User: The target is a blue (type 1) copper domain-containing protein from Halobacteria.

Target sequence: MSNTLADLRTTRRAYLKAAGAVTLGLSVLAGCSARGAPDSPSGPLLASEPAYGDWFSGVDAYEGTFDMREQSSVTVTVGAKDRMGYFSFDPAAVAVSPGTTITWEWSGEGGGHDVVELDGRFSSGALADHAGHTFSHVFDDPGIYPYYCTPHRAMGMRGAVYVLA

Starting minibinder sequence: EIKRVDEENLILEVRVGKRYYRLEADPSQRTPENRESFKQILDMARKGKMENVELIFEAFRREYEKSKNPEKFPFGGFKVEELKEQ

Predicted structure:
């Protein structure tokens, strides 16, 4: 009987995190995942994903929902690098506590981007393409807030905020 | 290699290696956001970034295959098909 809750995500996550060997002595090498940094450098994922339905189907940037409930503010990059160019949100999915401010910060890559919540609960407005452009929203009510970049939605530029107590 | 561009109707035909692709917009979906998406894909093709273009086309084809309403373009109003070699 397979354990569907974490089968593929756990395996994939472990593989990715093991890509960098940890080095104590220093040196240059151990760059990226030096690994093993003492705290979770990429942050822990939720043990159980909320019901996103098909929202993240085909979204390579989605590797699970990062559990950021202990942070009062969270930053998401708009126009993060992916296999197609700069058409992703990074992280793609985050879980936060009520009262958390999320700030979307544009990388300046990938052309014009926006941040539009699926049911219209928030929107960054006109497309922006400058590095350092930001849009912020405070999330008070529990729920799932799927959002997308209007011109790049079909390319998989989709994200979600999961607000839970 | 770009073989056809029609920016008004959002049609793009390209050859990537031995494969020939056609991207086209459903007429009812020639929206500002689909024009921006088209512009980005065309710009990548003009800069010779054909591997990226092919990945995007594969994403569009996969979303089309998941559509249960073949009379509508599945997402964002684009259809991508591979044409037979000439």
């Amino acid at each position: 009987m397979s354990n569907t809750l974490a089968d593929l995500r756990t395996t994939r996550r472990a593989y990715l995190k093991a890509a960098g060997a940890v080095t104590l002595g220093l040196s240059v090498l151990a760059g990226c995942s030096a690994r093993g940094a003492p705290d979770s450098p990429s942050g822990p994922l939720l043990a159980s994903e909320p019901a996103y339905g098909d929202w993240f189907s085909g979204v390579d940037a989605y590797e699970g929902t990062f559990d950021m409930r202990e942070q009062s503010s969270v930053t998401v990059t708009v126009g993060a690098k992916d296999r197609m160019g700069y058409f992703s949100f990074d992280p793609a999915a985050v879980a936060v506590s009520p009262g958390t401010t999320i700030t979307w910060e544009w990388s300046g890559e990938g052309g014009g981007h926006d941040v539009v919540e699926l049911d219209g609960r928030f929107s960054s407005g006109a497309l922006a393409d400058h590095a350092g452009h930001t849009f912020s929203h405070v999330f008070d009510d529990p729920g799932i807030y799927p959002y997308y970049c209007t011109p790049h939605r079909a390319m998989g530029m989709r994200g979600a905020v999961y607000v839970l107590a | 290699e770009i073989k056809r561009v029609d920016e008004e109707n959002l049609i793009l035909e390209v050859r990537v290696g031995k494969r020939y692709y056609r991207l086209e917009a459903d007429p009812s979906q020639r929206t500002p956001e689909n024009r921006e998406s088209f512009k980005q894909i065309l710009d990548m093709a003009r800069k010779g970034k054909m591997e990226n273009v092919e990945l995007i086309f594969e994403a569009f084809r996969r979303e089309y295959e998941k559509s249960k309403n073949p009379e509508k373009f599945p997402f964002g109003g684009f259809k991508v098909e591979e044409l037979k070699e000439q």

Advisor: The structures and binding changes here are a model's judgments of predicted interfaces, and none is measured.

User: What happens with Gln29 to Lys and Asn52 to Gln in the binder?

Advisor: Computed binding goes down. Gln29, in a loop, has no lasting target contact, while Asn52, in the second helix, rests against the target's Met84. The candidate cannot be placed reliably, and neither replacement can be singled out, so the starting sequence remains the working design.

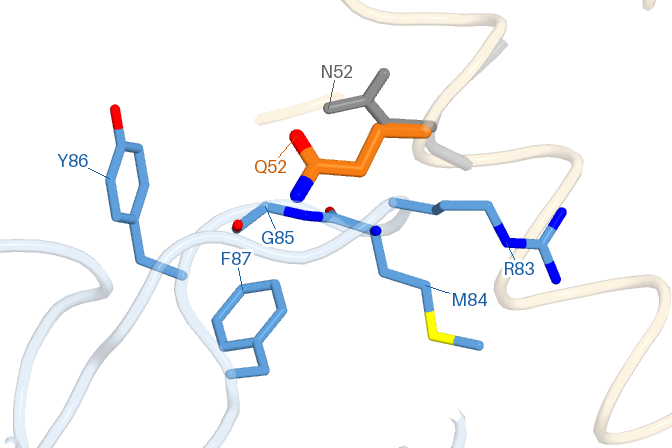
Asn52 to Gln, overlaid on the earlier pose near Arg83, Met84 and Phe87, with the old side chain gray, the new one orange and target residues blue. In every panel, a dashed line is a polar contact in that particular model; a bond that most other predictions lack is treated as absent in the text.

User: How about Ser37 to Glu, Gln40 to Glu and Phe60 to Met?

Advisor: The calculation strongly disfavors them. In the first helix, Ser37 hydrogen-bonds to the backbone of target Pro151, and Gln40 grazes target Gly110, Gly111 and His152. Phe60, in the second helix, lies against target Ala154 and Met155. No dependable pose remains, perhaps because glutamate cannot donate serine's hydrogen bond.

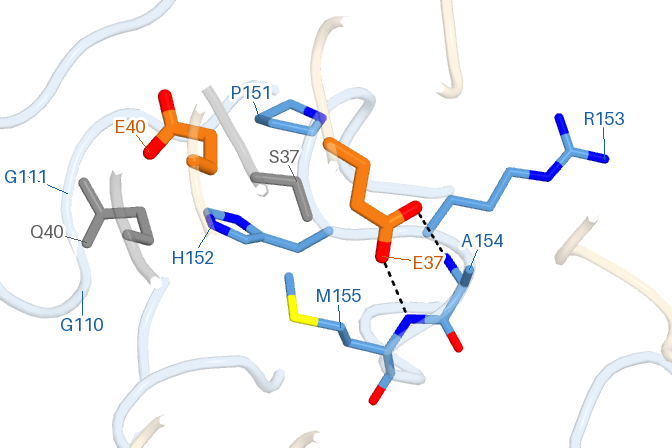
Ser37 to Glu and Gln40 to Glu near target Gly110, Gly111, Pro151 and His152.

User: And Phe60 to Gln with Glu63 to Pro?

Advisor: This candidate is less likely to bind, by the model, and its placement is uncertain. Glutamine puts a polar group where Phe60 meets a nonpolar patch. Glu63 only brushes target Ser57 and Arg158, but proline could distort the second helix. Either might be responsible.

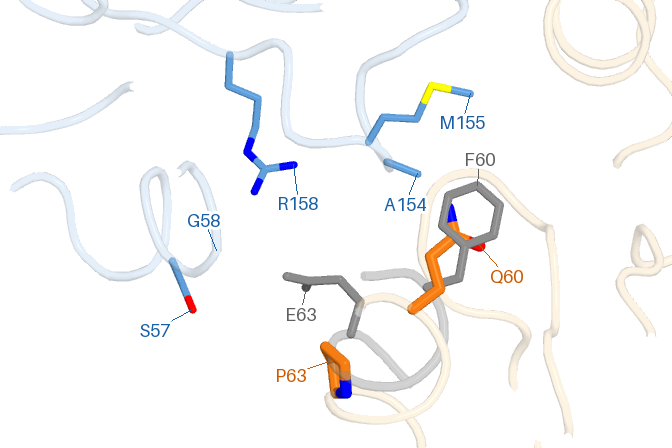
Glu63 to Pro and Phe60 to Gln, overlaid on the earlier pose near target Ser57, Ala154, Met155 and Arg158.

User: What does Glu33 to Asp do alone?

Advisor: It is predicted to be deleterious. Glu33, in the first helix, leans on target Thr150, and with aspartate the pose becomes unreliable. The charge is unchanged, so the shorter reach or weaker helix preference may matter.

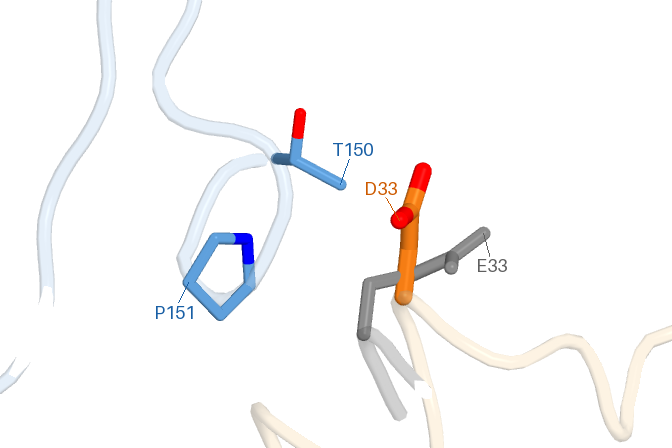
Glu33 to Asp beside target Thr150 and Pro151.

User: What about Phe75 to Ala, in a binder loop?

Advisor: Computed binding goes up, making this the working design. The phenylalanine hardly reaches target Ala154, whereas alanine nestles against target Arg153, suggesting that a small residue lets the loop settle closer. Binder Glu33 also gains contact with target Leu127, while binder Glu36 leaves target Pro151.

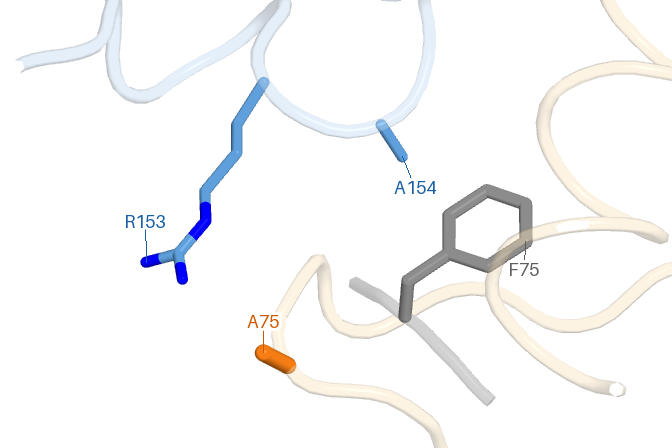
Phe75 to Ala near target Arg153 and Ala154.

User: How do Ser37 to Lys and Phe60 to Tyr fare?

Advisor: Together they make binding much less likely, by the model, and leave no trustworthy pose. Lysine may be too long for serine's close fit against target Pro151, and tyrosine brings a hydroxyl toward the nonpolar target Ala154 and Met155. Their effects cannot be separated.

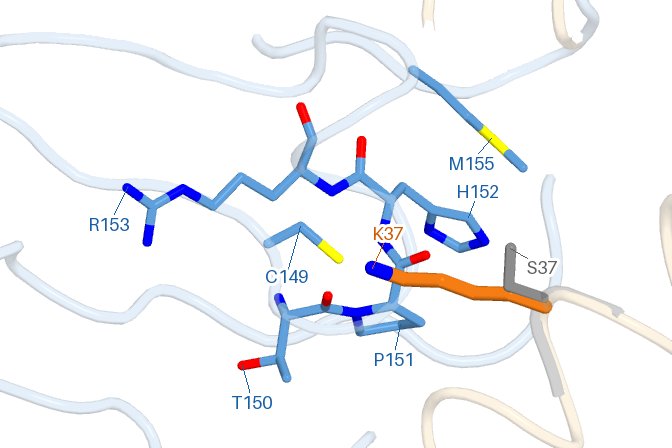
Ser37 to Lys, overlaid on the earlier pose near target Thr150, Pro151 and His152.

User: And Glu33 to Arg with Ala59 to Gln?

Advisor: Computed binding falls sharply. In the working design, Glu33 touches target Leu127, Thr150 and Pro151, and Ala59, in the second helix, sits against target Met84 and Met155. One replacement reverses a charge and the other adds bulk, but without a reliable pose the cause is unclear.

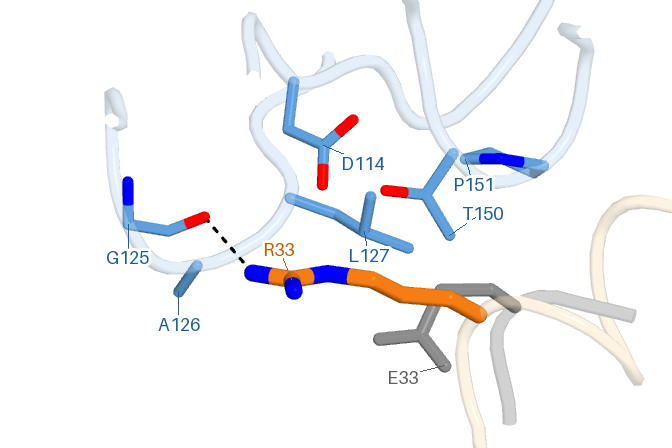
Glu33 to Arg near target Leu127, Thr150 and Pro151.

User: What comes of Leu55 to Met and Phe60 to Trp?

Advisor: The pair is predicted to be strongly deleterious, with no convincing placement. Leu55, in the second helix, lies along target Arg83, and methionine is more flexible. Tryptophan may overfill the space by target Ala154 and Met155. Both stay hydrophobic, so shape probably matters.

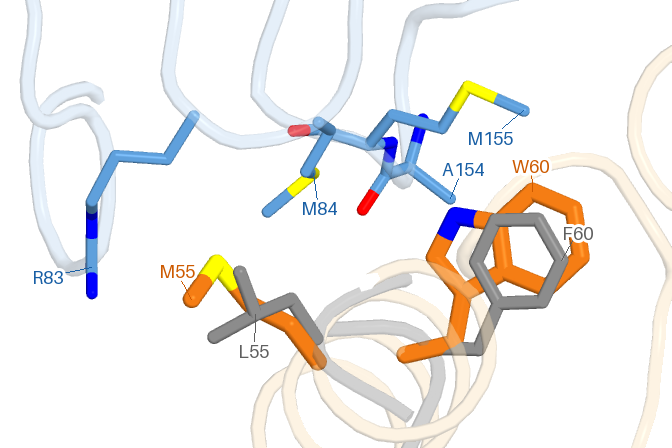
Phe60 to Trp and Leu55 to Met, overlaid on the earlier pose near target Arg83, Met84, Ala154 and Met155.

User: How about Arg62 to Asn, in the second helix?

Advisor: The calculation disfavors it. Arginine just skims target Gly58, and asparagine makes no consistent contact. So small a loss explains little, though asparagine generally suits helices less well.

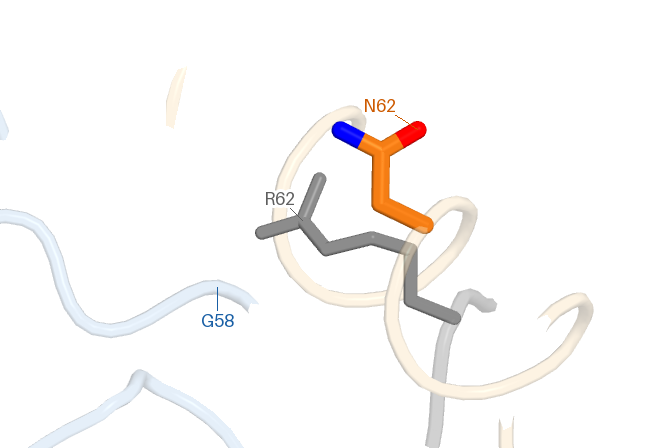
Arg62 to Asn near target Gly58.

User: What about Glu33 to Trp with Asn52 to Gln?

Advisor: This candidate is more likely to bind, by the model, and becomes the working design. Trp33 covers the same target Leu127, Thr150 and Pro151 with a broader nonpolar surface. The longer Gln52 rests on target Met84, which Asn52 only grazes in the preceding design. Binder Met44 loses contact with target Phe87. Neither replacement earns sole credit, especially as Gln52 also appears in a disfavored candidate.

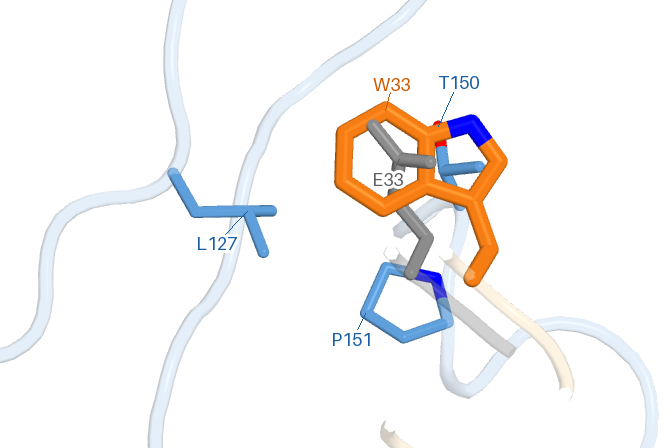
Glu33 to Trp beside target Leu127, Thr150 and Pro151.

User: And Lys66 to Glu with Phe73 to Leu?

Advisor: Computed binding drops. Lys66, in the second helix, sits near the like-charged target Arg158, whereas Glu66 hydrogen-bonds to target Ser57. In the loop, Leu73 meets target Trp55, where phenylalanine has no stable contact. These apparent gains do not explain the result.

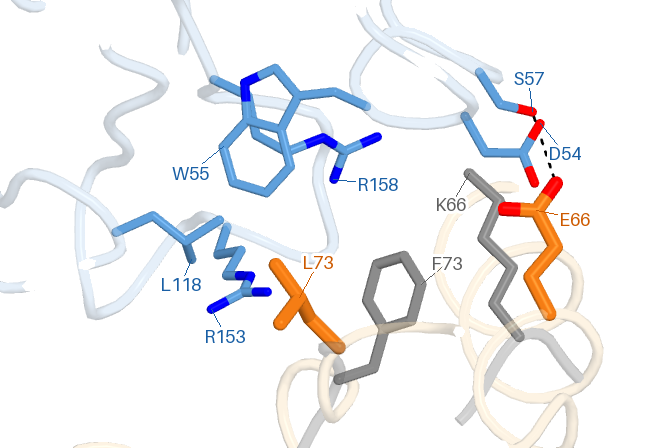
Lys66 to Glu and Phe73 to Leu near target Trp55, Ser57 and Arg158.

User: What does Gln40 to Glu do by itself?

Advisor: It is strongly disfavored by the calculation, and the pose becomes uncertain. In the working design, Gln40 hydrogen-bonds to target His152 and the backbone of target Gly110. Glutamate is similar in size but charged and unable to donate hydrogen bonds, so the neutral amide appears important.

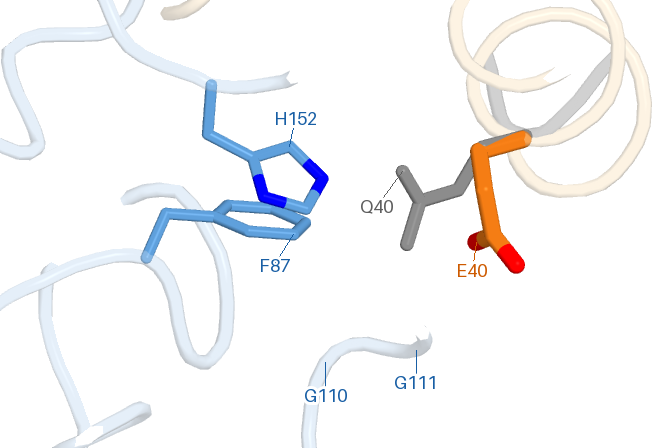
Gln40 to Glu, overlaid on the earlier pose near target Phe87, Gly110, Gly111 and His152.

User: How about Ser37 to Glu with Lys66 to Glu?

Advisor: Binding becomes far less likely, by the model, with no dependable pose. Glu66 would remove the like-charge pairing with target Arg158, but Glu37 gives up the hydroxyl that bonds to target Pro151. The earlier Glu66 candidate keeps its pose, which casts suspicion on Glu37 without isolating it.

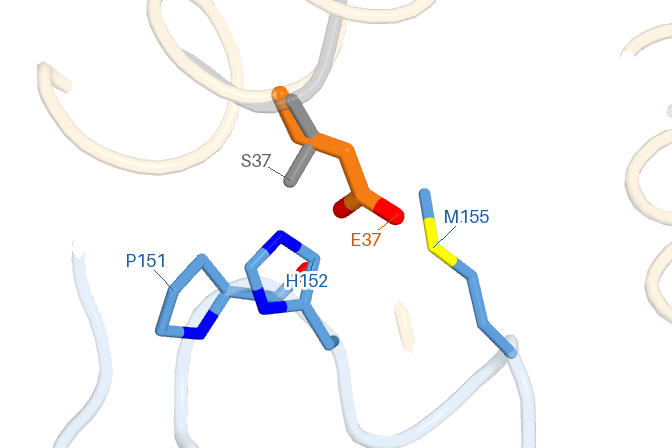
Ser37 to Glu, overlaid on the earlier pose near target Pro151, His152 and Met155.

User: What happens with Trp33 to Glu, Ala59 to Lys and Phe73 to Asn?

Advisor: They are predicted to be beneficial, and all enter the working design. Ala59 by now only skims the target. Lys59 lays its hydrocarbon stem against target Met84 and Met155, while its charged tip forms a salt bridge with target Asp60 and a hydrogen bond to the backbone of target Gly58. Glu33 keeps only target Thr150 among tryptophan's partners, and Asn73 brushes target Arg153. Binder Glu36 and Gln40 also settle against target Pro151 and His152, respectively. Lysine is a plausible contributor, but is not tested alone.

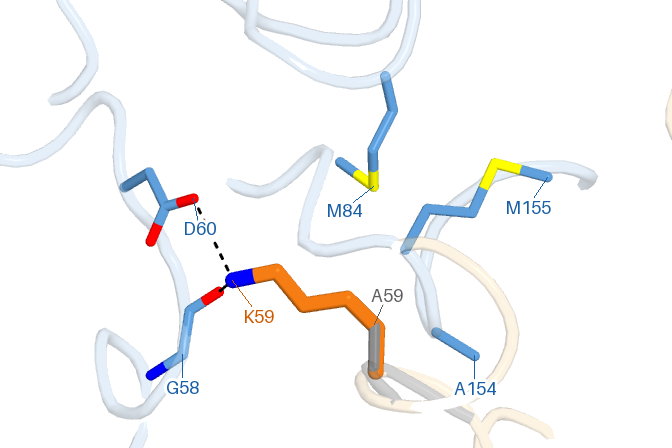
Ala59 to Lys among target Gly58, Asp60, Met84 and Met155.

User: And Ala25 to Val, in the binder's third strand?

Advisor: The calculation favors it, and it is carried forward. Neither residue holds a target contact, but valine suits strands and may act through the binder's fold. Binder Pro74 gains contact with target Trp55, while binder Ile56 and Phe60 lose theirs with target Met155, so the contacts offer no clear explanation.

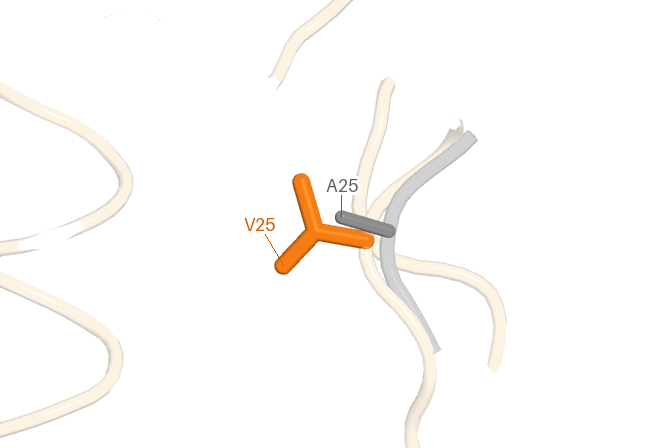
Ala25 to Val, with the old binder overlaid on the new pose and no target residue close enough to draw.

User: Which design is best overall?

Advisor: The one combining Ala25 to Val, Asn52 to Gln, Ala59 to Lys, Phe73 to Asn and Phe75 to Ala. Its computed binding is far above the start's, and its interface is predicted with confidence.

Its sequence: EIKRVDEENLILEVRVGKRYYRLEVDPSQRTPENRESFKQILDMARKGKMEQVELIFEKFRREYEKSKNPEKNPAGGFKVEELKEQ

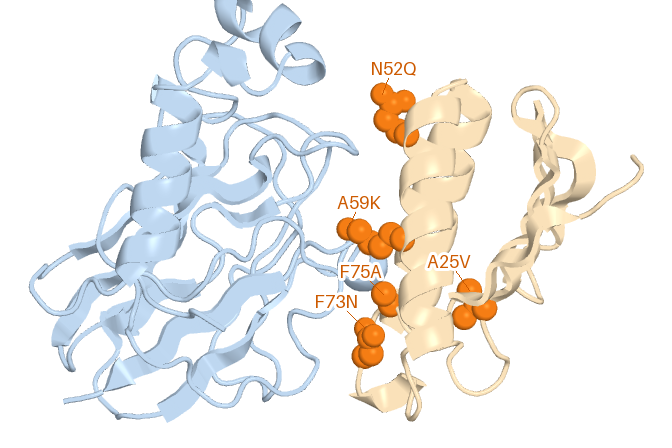
The whole final complex, with the target pale blue, the binder pale orange and side chains that differ from the start as orange spheres.

User: What does this target want from a binder?

Advisor: The predictions favor two helices with close-fitting polar groups amid hydrophobic contacts. On the first, small Ser37 bonds to the backbone of target Pro151 and Ala154, and neutral Gln40 to target His152, while Ile41 and Met44 cover target Met155 and Phe87. On the second, Gln52 and Ile56 meet target Met84, Leu55 meets target Arg83, and Phe60 meets target Ala154. Long, positive Lys59 pairs with target Asp60, and Glu63 bonds to target Ser57 and Gly58.

Elsewhere in the binder, the model favors small Ala75 and strand-friendly Val25, with Asn73 bonding to target Ser57 and Pro74 resting on target Trp55. It disfavors Glu40, Asp33 and Asn62 individually. Long, charged residues at binder position 37 and substitutes for Phe60 also look best avoided, although that evidence comes only from combined replacements.